Researcher: The target is a bacterial polymerase beta nucleotidyltransferase domain-containing protein, with this sequence: MPCKALGIFIMNTLFIDSNIQKEINQALSNKAKFVYLFGSALTPYFNENSDLDVGVYLHRKLDFRQKLQLKFDLEDRLNLPYEIDLVLLDSADPIIAMQILANGKLIYCSDLLTHLNYKIRMLSIYLDFKKDRKIIEDAIGKGSVYA

The starting design is a 94-residue minibinder: RADAVEEFLEEFEEDEEEEDFNFDEDFLEFLDFVLDALIQNPDYDPFASKLLRAAEKFVRVVENGDEDSDEEALEELRKLFVEFLEVIEEEEKQ

Co-folded model of the target and the binder:
């Protein structure tokens, strides 16, 4: 959903066919609360040999076998030339999640509050991690008078 | 950037306001924008920490449907949005 006021800031450009984006959204609309594309799809180097990197927050958690089944079901249903590299955002490493939130593009969202809470939680974890790292770095580096 | 935030805040202020539902939705979309700005530049600590705590409280109030707390949480978050605008304006001068 585009917001006019938000459109004048940083915009991530997708280099995939808009029909492919619509097909992904249709395939995931009843399974996902929100979906991001990231990686090479956001670069001008995207091509038929690229993986399609998809971050998805699902209504329910999946184990590894269920994730693999979802990946194959998506690839078969969408009949895409790309292999899908699927990241389950509900269990992703916060560092990876922050990279997807910062550098990816939201292409589907059916649950605004869950999406907001996810951003708040990942950002909070990231800031706490960064704060702990800074304390350790200051203690080791002895920035001393310059700190 | 600051101009877009200022324009949104002006529309947020003026009006008839019987739009309890649409009002909250527009504000949540604006919160989404502010969170994206923090995600892009997470070095706004400790302001970022204050904003995140206020945002968490507000979203929780909206989720629970506690209308008594909506106005208080909204005013706290609105105050922090104004502070955020001031931070952006200072960065643009540098």
């Amino acid at each position: 959903m585009p917001c006019k006021a938000l459109g004048i800031f940083i915009m991530n450009t997708l280099f995939i066919d808009s029909n492919i984006q619509k097909e992904i959204n249709q395939a995931l609309s009843n399974k996902a609360k929100f979906v991001y594309l990231f990686g090479s799809a956001l670069t001008p180097y995207f091509n038929e040999n690229s993986d399609l990197d998809v971050g998805v927050y699902l209504h329910r958690k999946l184990d590894f076998r269920q994730k693999l089944q979802l990946k194959f079901d998506l690839e078969d249903r969408l009949n895409l030339p790309y292999e899908i590299d699927l990241v389950l955002l509900d269990s992703a490493d916060p560092i990876i999640a922050m990279q997807i939130l910062a550098n990816g593009k939201l292409i589907y969202c059916s649950d605004l509050l869950t999406h907001l809470n996810y951003k708040i939680r990942m950002l909070s974890i990231y800031l706490d991690f960064k704060k702990d790292r800074k304390i350790i770095e200051d203690a080791i580096g002895k920035g001393s008078v310059y700190a | 950037r600051a101009d877009a935030v200022e324009e949104f805040l002006e529309e947020f202020e003026e009006d008839e306001e019987e739009e309890d539902f649409n009002f909250d939705e527009d504000f949540l979309e604006f919160l989404d924008f502010v969170l994206d700005a923090l995600i892009q530049n997470p070095d706004y600590d400790p302001f970022a920490s204050k904003l995140l705590r206020a945002a968490e409280k507000f979203v929780r109030v909206v989720e629970n449907g506690d209308e008594d707390s909506d106005e208080e949480a909204l005013e706290e978050l609105r105050k922090l949005f104004v502070e955020f605008l001031e931070v952006i304006e200072e960065e643009e001068k540098q």

How does it sit?

Modeller: All structures and binding effects here are computed rather than measured. The binder's first helix lays Leu28, Leu35, Leu38 and Ile39 along a helical target surface that includes Leu116, Ile120 and Leu123. Binder Asp32 and Asp36 form salt bridges with target Lys119. The following loop reaches target Tyr126 and Lys130, and the second helix runs back over target Ile120, Asn117 and Leu113.

Researcher: What happens with E25K/L52F/V59P?

Modeller: Binder Glu25 grazes target Met1. In the second helix, Leu52 rests against target Ile120 and Leu123, and Val59 against target Asn117. Predicted binding is weaker. Phe52 additionally reaches target Ser124 and Leu127, but the binder shifts, and its Val62 and Glu63 stop packing against target Leu113. Proline may distort the helix, though its effect is not isolated.

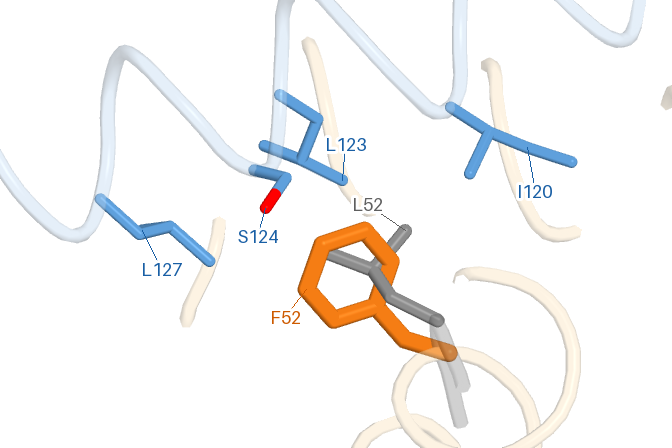
L52F, with the old side chain gray, the new one orange, and target Ile120, Leu123, Ser124 and Leu127 blue. Throughout, dashed lines are the polar contacts of just the one model drawn; the text counts only contacts that most of the models share.

Researcher: And L38W/V62W?

Modeller: Binder Leu38 touches target Leu123, and Val62 touches target Leu113. The modelled interaction gets much weaker. Both tryptophans keep those partners, but binder Gln40 loses its hydrogen bond to the backbone of target Ala102. The large rings may be hard to accommodate.

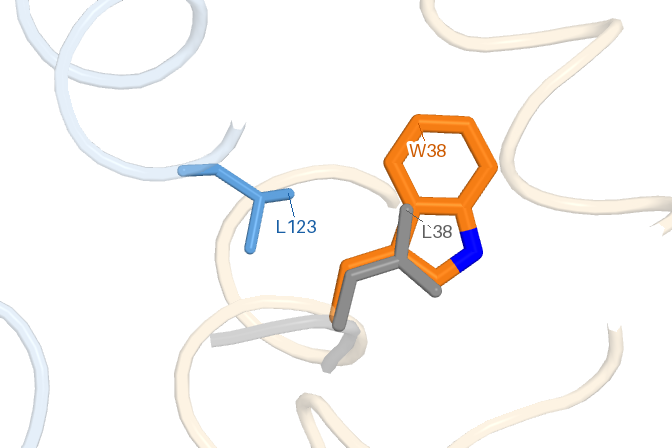
L38W beside target Leu123.

Researcher: What about R1M/A4I/Q40N?

Modeller: Of these, only Gln40 has a steady contact, that bond to target Ala102. Predicted binding is essentially unchanged, so the starting design remains the incumbent. The shorter Asn40 lies against target Ile10 instead, perhaps an even trade, while Met1 and Ile4 stay off the interface.

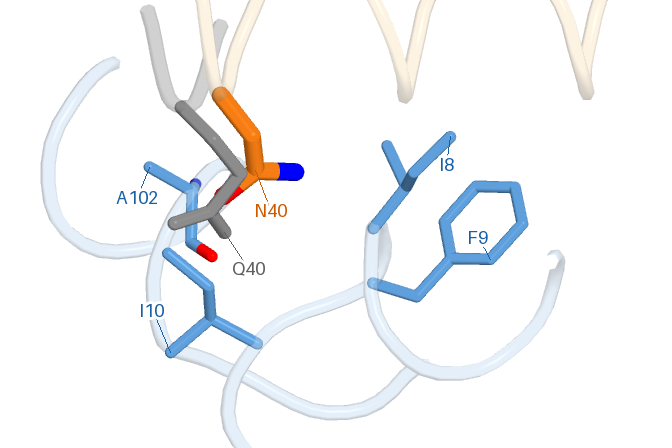
Q40N near target Ile8, Phe9, Ile10 and Ala102.

Researcher: How does V5L/A55N fare?

Modeller: Binder Val5 has no lasting target contact, while Ala55 sits against target Ile120. The predicted effect is strongly negative. The mutant cannot be placed reliably, so its contacts are unknown. Plausibly, a larger, polar asparagine fits poorly where alanine meets a hydrophobic side chain.

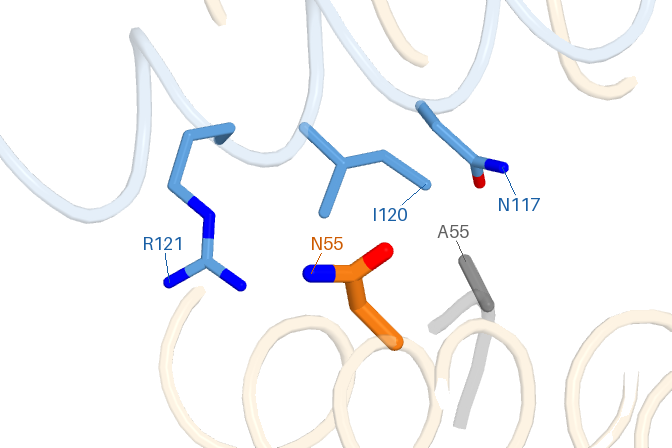
A55N with target Asn117, Ile120 and Arg121.

Researcher: What does E29N/L38Q/E63D do?

Modeller: Binder Glu29 brushes target Leu6, Leu38 meets target Leu123, and Glu63 lies on target Leu113 while hydrogen-bonding to target Asn117. The combination is predicted to diminish binding greatly. In a shifted pose, Asn29 grazes target Leu112, Gln38 stays on Leu123, and Asp63 hardly reaches Leu113 and loses the hydrogen bond. Shorter reach at 63 and an amide against leucine at 38 could both contribute.

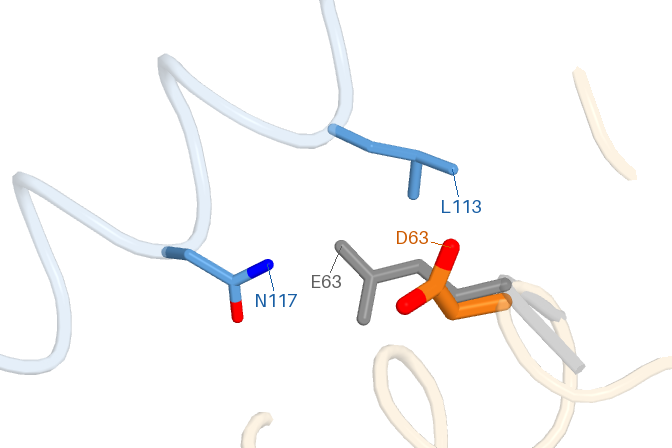
E63D beside target Leu113 and Asn117.

Researcher: And F33V/D36Y?

Modeller: Binder Phe33 contacts target Phe9, and Asp36 pairs with target Lys119. Predicted binding is far weaker. Both new residues touch Phe9, and Tyr36 also meets target Ala102, but its salt bridge is gone. The binder moves, taking Leu35 and Ile39 off Lys119, which suggests the charge pair helps position the first helix.

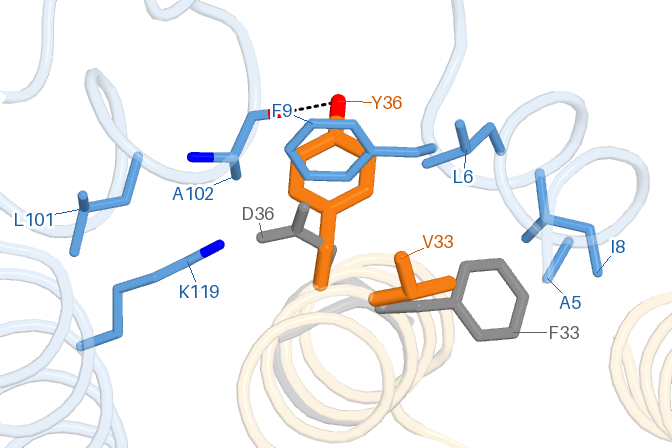
D36Y and F33V among target Leu6, Phe9, Ala102 and Lys119.

Researcher: What comes of R1K/L35N?

Modeller: Binder Arg1 has no steady partner, whereas Leu35 nestles against target Lys119 and Ile120. The modelled interaction gets far weaker, and no dependable pose emerges. The likely cause is Asn35, since burying an amide without hydrogen-bond partners is costly.

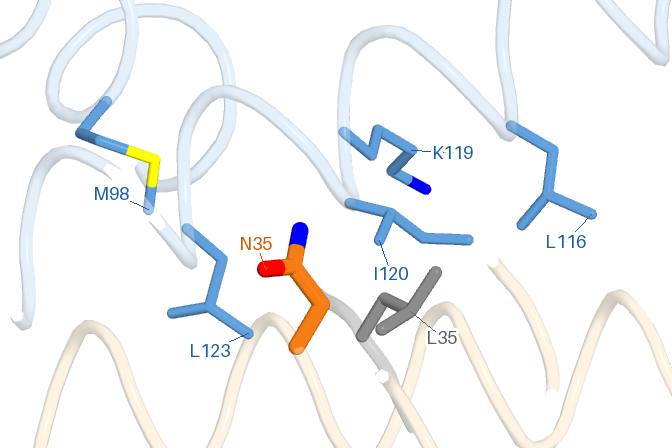
L35N with target Met98, Leu116, Lys119, Ile120 and Leu123.

Researcher: How about F33S/Q40W?

Modeller: These replace the phenylalanine on target Phe9 and the glutamine bonded to target Ala102. The predicted effect is roughly neutral, and the incumbent stays. Ser33 only skims target Leu6, while Trp40 covers target Ile10 and Ala102 and keeps the backbone hydrogen bond. A gain may offset a loss, or neither position may matter much.

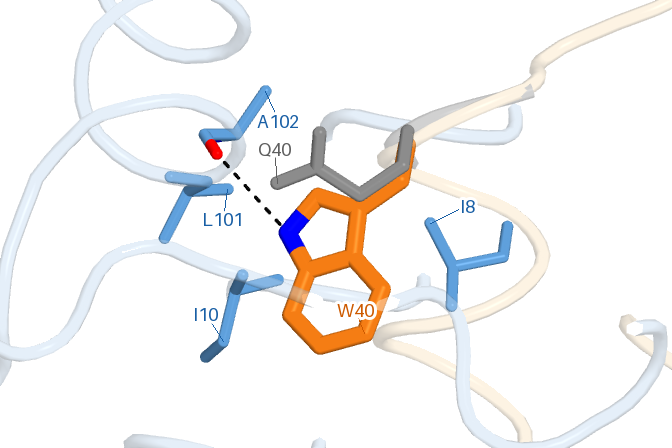
Q40W near target Ile8, Ile10, Leu101 and Ala102.

Researcher: What happens with S49R/L52N?

Modeller: Both sit in the second helix, Ser49 without a steady contact and Leu52 against target Ile120 and Leu123. The pair is predicted to boost binding, and this mutant becomes the incumbent. Arg49 forms a salt bridge with target Asp128, lies along target Leu127 and hydrogen-bonds to its backbone. Asn52 keeps the leucine's partners and adds a hydrogen bond to the Ile120 backbone. These polar links probably outweigh what the shifted pose gives up, including binder Gln40's hydrogen bond and some packing against target Leu113.

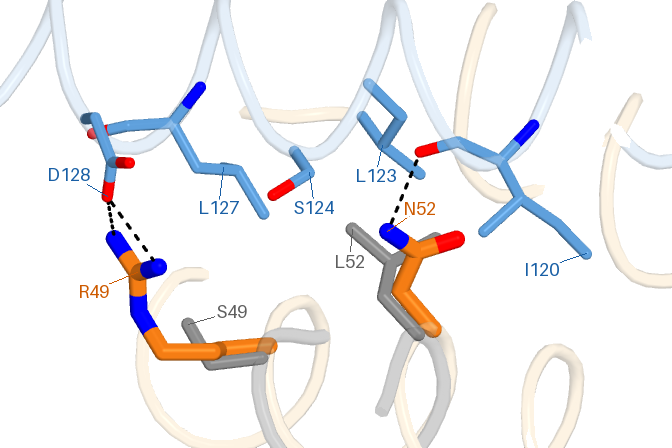
L52N and S49R with target Ile120, Leu123, Ser124, Leu127 and Asp128.

Researcher: On that incumbent, what does F33L/Q40N do?

Modeller: Binder Phe33 still meets target Phe9, while Gln40 now only brushes target Ile10 and Ala102. Predicted binding is weaker. The pose changes, leaving Leu33 in faint contact with target Leu6 and Asn40 with Ala102. Losing the aromatic contact may matter when there is no tryptophan at 40 to compensate.

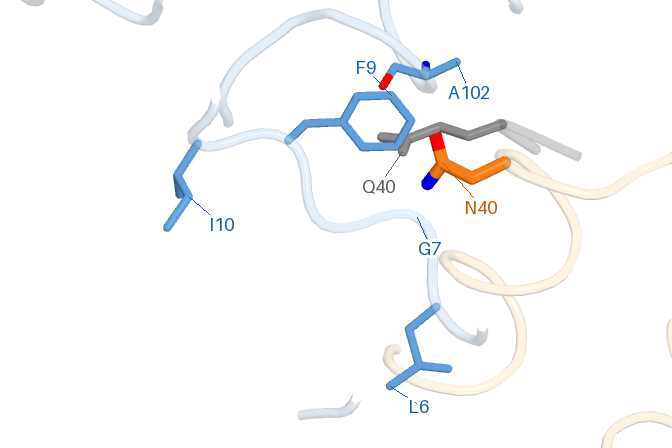
Q40N near target Phe9, Ile10 and Ala102.

Researcher: And E25F/L28M/L35E?

Modeller: Binder Glu25 has no stable contact here. Leu28 touches target Leu112, Leu113 and Leu116, and Leu35 touches target Leu116, Lys119 and Ile120. The predicted effect is sharply negative, with no trustworthy placement. The mutations cannot be separated, but a charge in largely hydrophobic surroundings at 35 is a likely burden, consistent with the L35N mutant.

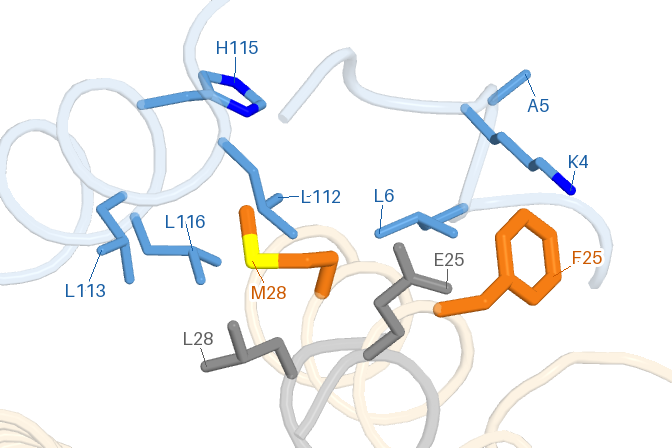
L28M and E25F, laid onto the incumbent's pose, near target Leu6, Leu112, Leu113 and Leu116.

Researcher: What about E29Q/N52S?

Modeller: Binder Glu29 lacks a steady partner, while Asn52 contacts target Ile120 and Leu123 and bonds to the Ile120 backbone. The modelled interaction gets weaker. Gln29 stays unengaged and Ser52 retains only Leu123, although the binder gains contacts elsewhere with target Leu6 and Ile8. Serine is probably too short to do the asparagine's job.

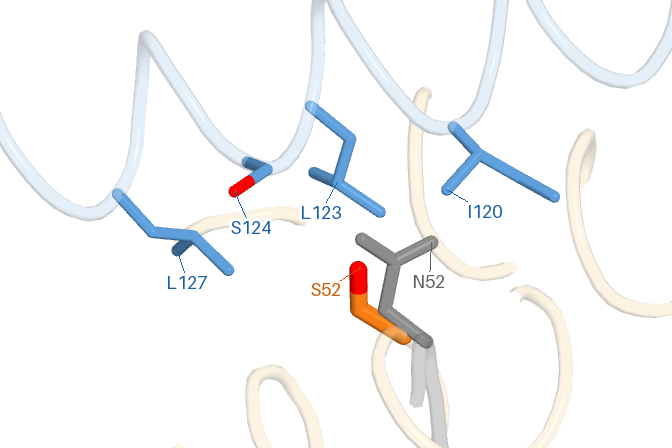
N52S with target Ile120, Leu123, Ser124 and Leu127.

Researcher: How does L35Y/P42E/A55I fare?

Modeller: Binder Leu35 sits among target Leu116, Lys119 and Ile120, with Pro42 on target Tyr126 and Ala55 on Ile120. This mutant is predicted to diminish binding. Tyr35 adds target Leu123, and Glu42 hydrogen-bonds to Tyr126 and pairs with target Lys130. However, Ile55 scarcely meets Ile120, and the binder shifts, pulling Leu28 and Asp32 off Leu116. Extra bulk at 35 and 55 may unseat the helices, costing more than the new contacts supply.

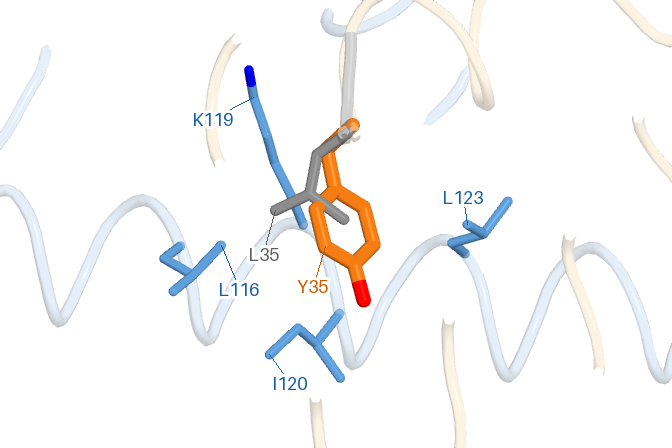
L35Y among target Leu116, Lys119, Ile120 and Leu123.

Researcher: What comes of L31A/S69E?

Modeller: Binder Leu31 leans on target Leu116, and Ser69, in the third helix, has no steady contact. Predicted binding is stronger, so both mutations are carried forward. Ala31 only grazes Leu116, and Glu69 remains off the interface. Binder Val59 now reaches Leu116, Glu63 regains target Leu113 and Asp36 meets target Phe9, while Ala55 leaves target Ile120. A smaller residue at 31 might let its neighbours settle, but the contacts give no clear explanation.

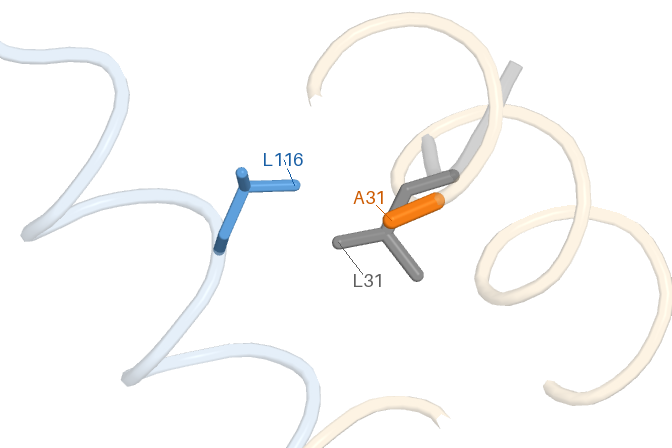
L31A beside target Leu116.

Researcher: And D32L/A37V/L38A?

Modeller: Binder Asp32 touches target Leu116 and pairs with target Lys119, Ala37 meets target Phe9, and Leu38 meets target Leu123. The predicted effect is positive, making this the incumbent. Leu32 gives up the salt bridge but spreads across target Leu112, His115, Leu116 and Lys119. Val37 stays on Phe9, and Ala38 hardly reaches Leu123. Binder Glu25 and Glu29 gain Leu112, while Leu28 loses target Leu113 and Leu116. Broader hydrophobic coverage at 32 plausibly helps, with binder Asp36 still satisfying the lysine, but no mutation is tested alone.

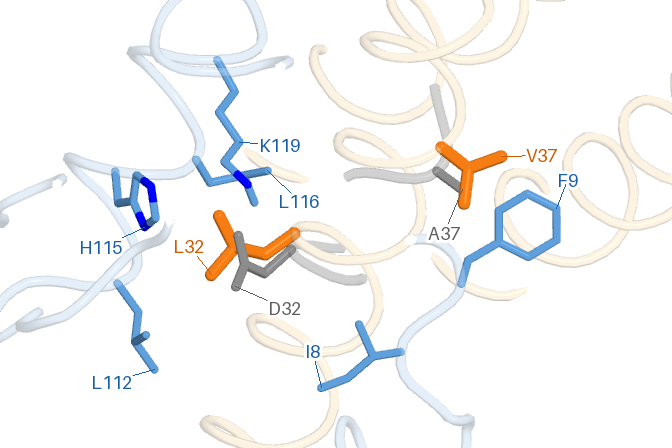
D32L and A37V with target Phe9, Leu112, His115, Leu116 and Lys119.

Researcher: Which design is best overall?

Modeller: The one carrying L31A/D32L/A37V/L38A/S49R/L52N/S69E. Its predicted binding is far stronger than the starting design's, and its interface is modelled with confidence. Its sequence is: RADAVEEFLEEFEEDEEEEDFNFDEDFLEFALFVLDVAIQNPDYDPFARKLNRAAEKFVRVVENGDEDEDEEALEELRKLFVEFLEVIEEEEKQ

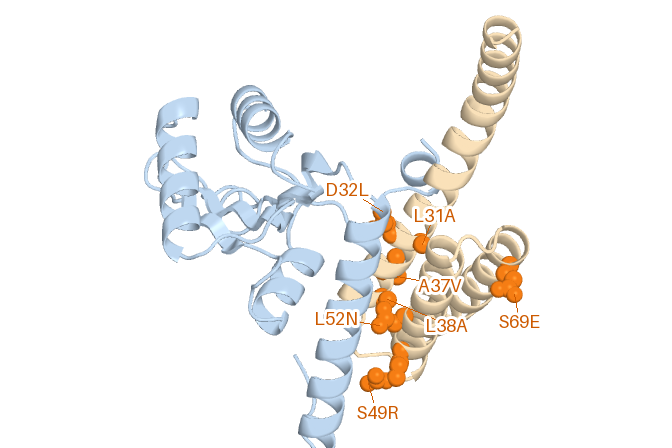
The final complex, with the target pale blue, the binder pale orange and side chains that differ from the start as orange spheres.

Researcher: So what does this target want from a binder?

Modeller: The predictions favor a hydrophobic first-helix face, with binder Leu32, Leu35 and Ile39 covering the target from Leu112 to Leu123, and Ile39 also reaching target Met98, Leu101 and Ala102. Compact residues suit the surrounding binder positions: alanine at 31, 38 and 55, and valine at 37 and 59. Binder Phe33 and Val37 cover target Phe9.

Around that core, they favor polar side chains with the reach to meet specific partners: binder Asp36 to target Lys119, Asp43 to target Lys130, Arg49 to target Asp128, Asn52 to the target Ile120 backbone, and Glu63 to target Asn117.

They disfavor polar or charged residues at 35, added bulk at 35, 38, 55 or 62, tyrosine in place of the acid at 36, serine at 52 and proline within the second helix. Because the mutations come in groups, each of these preferences is an inference.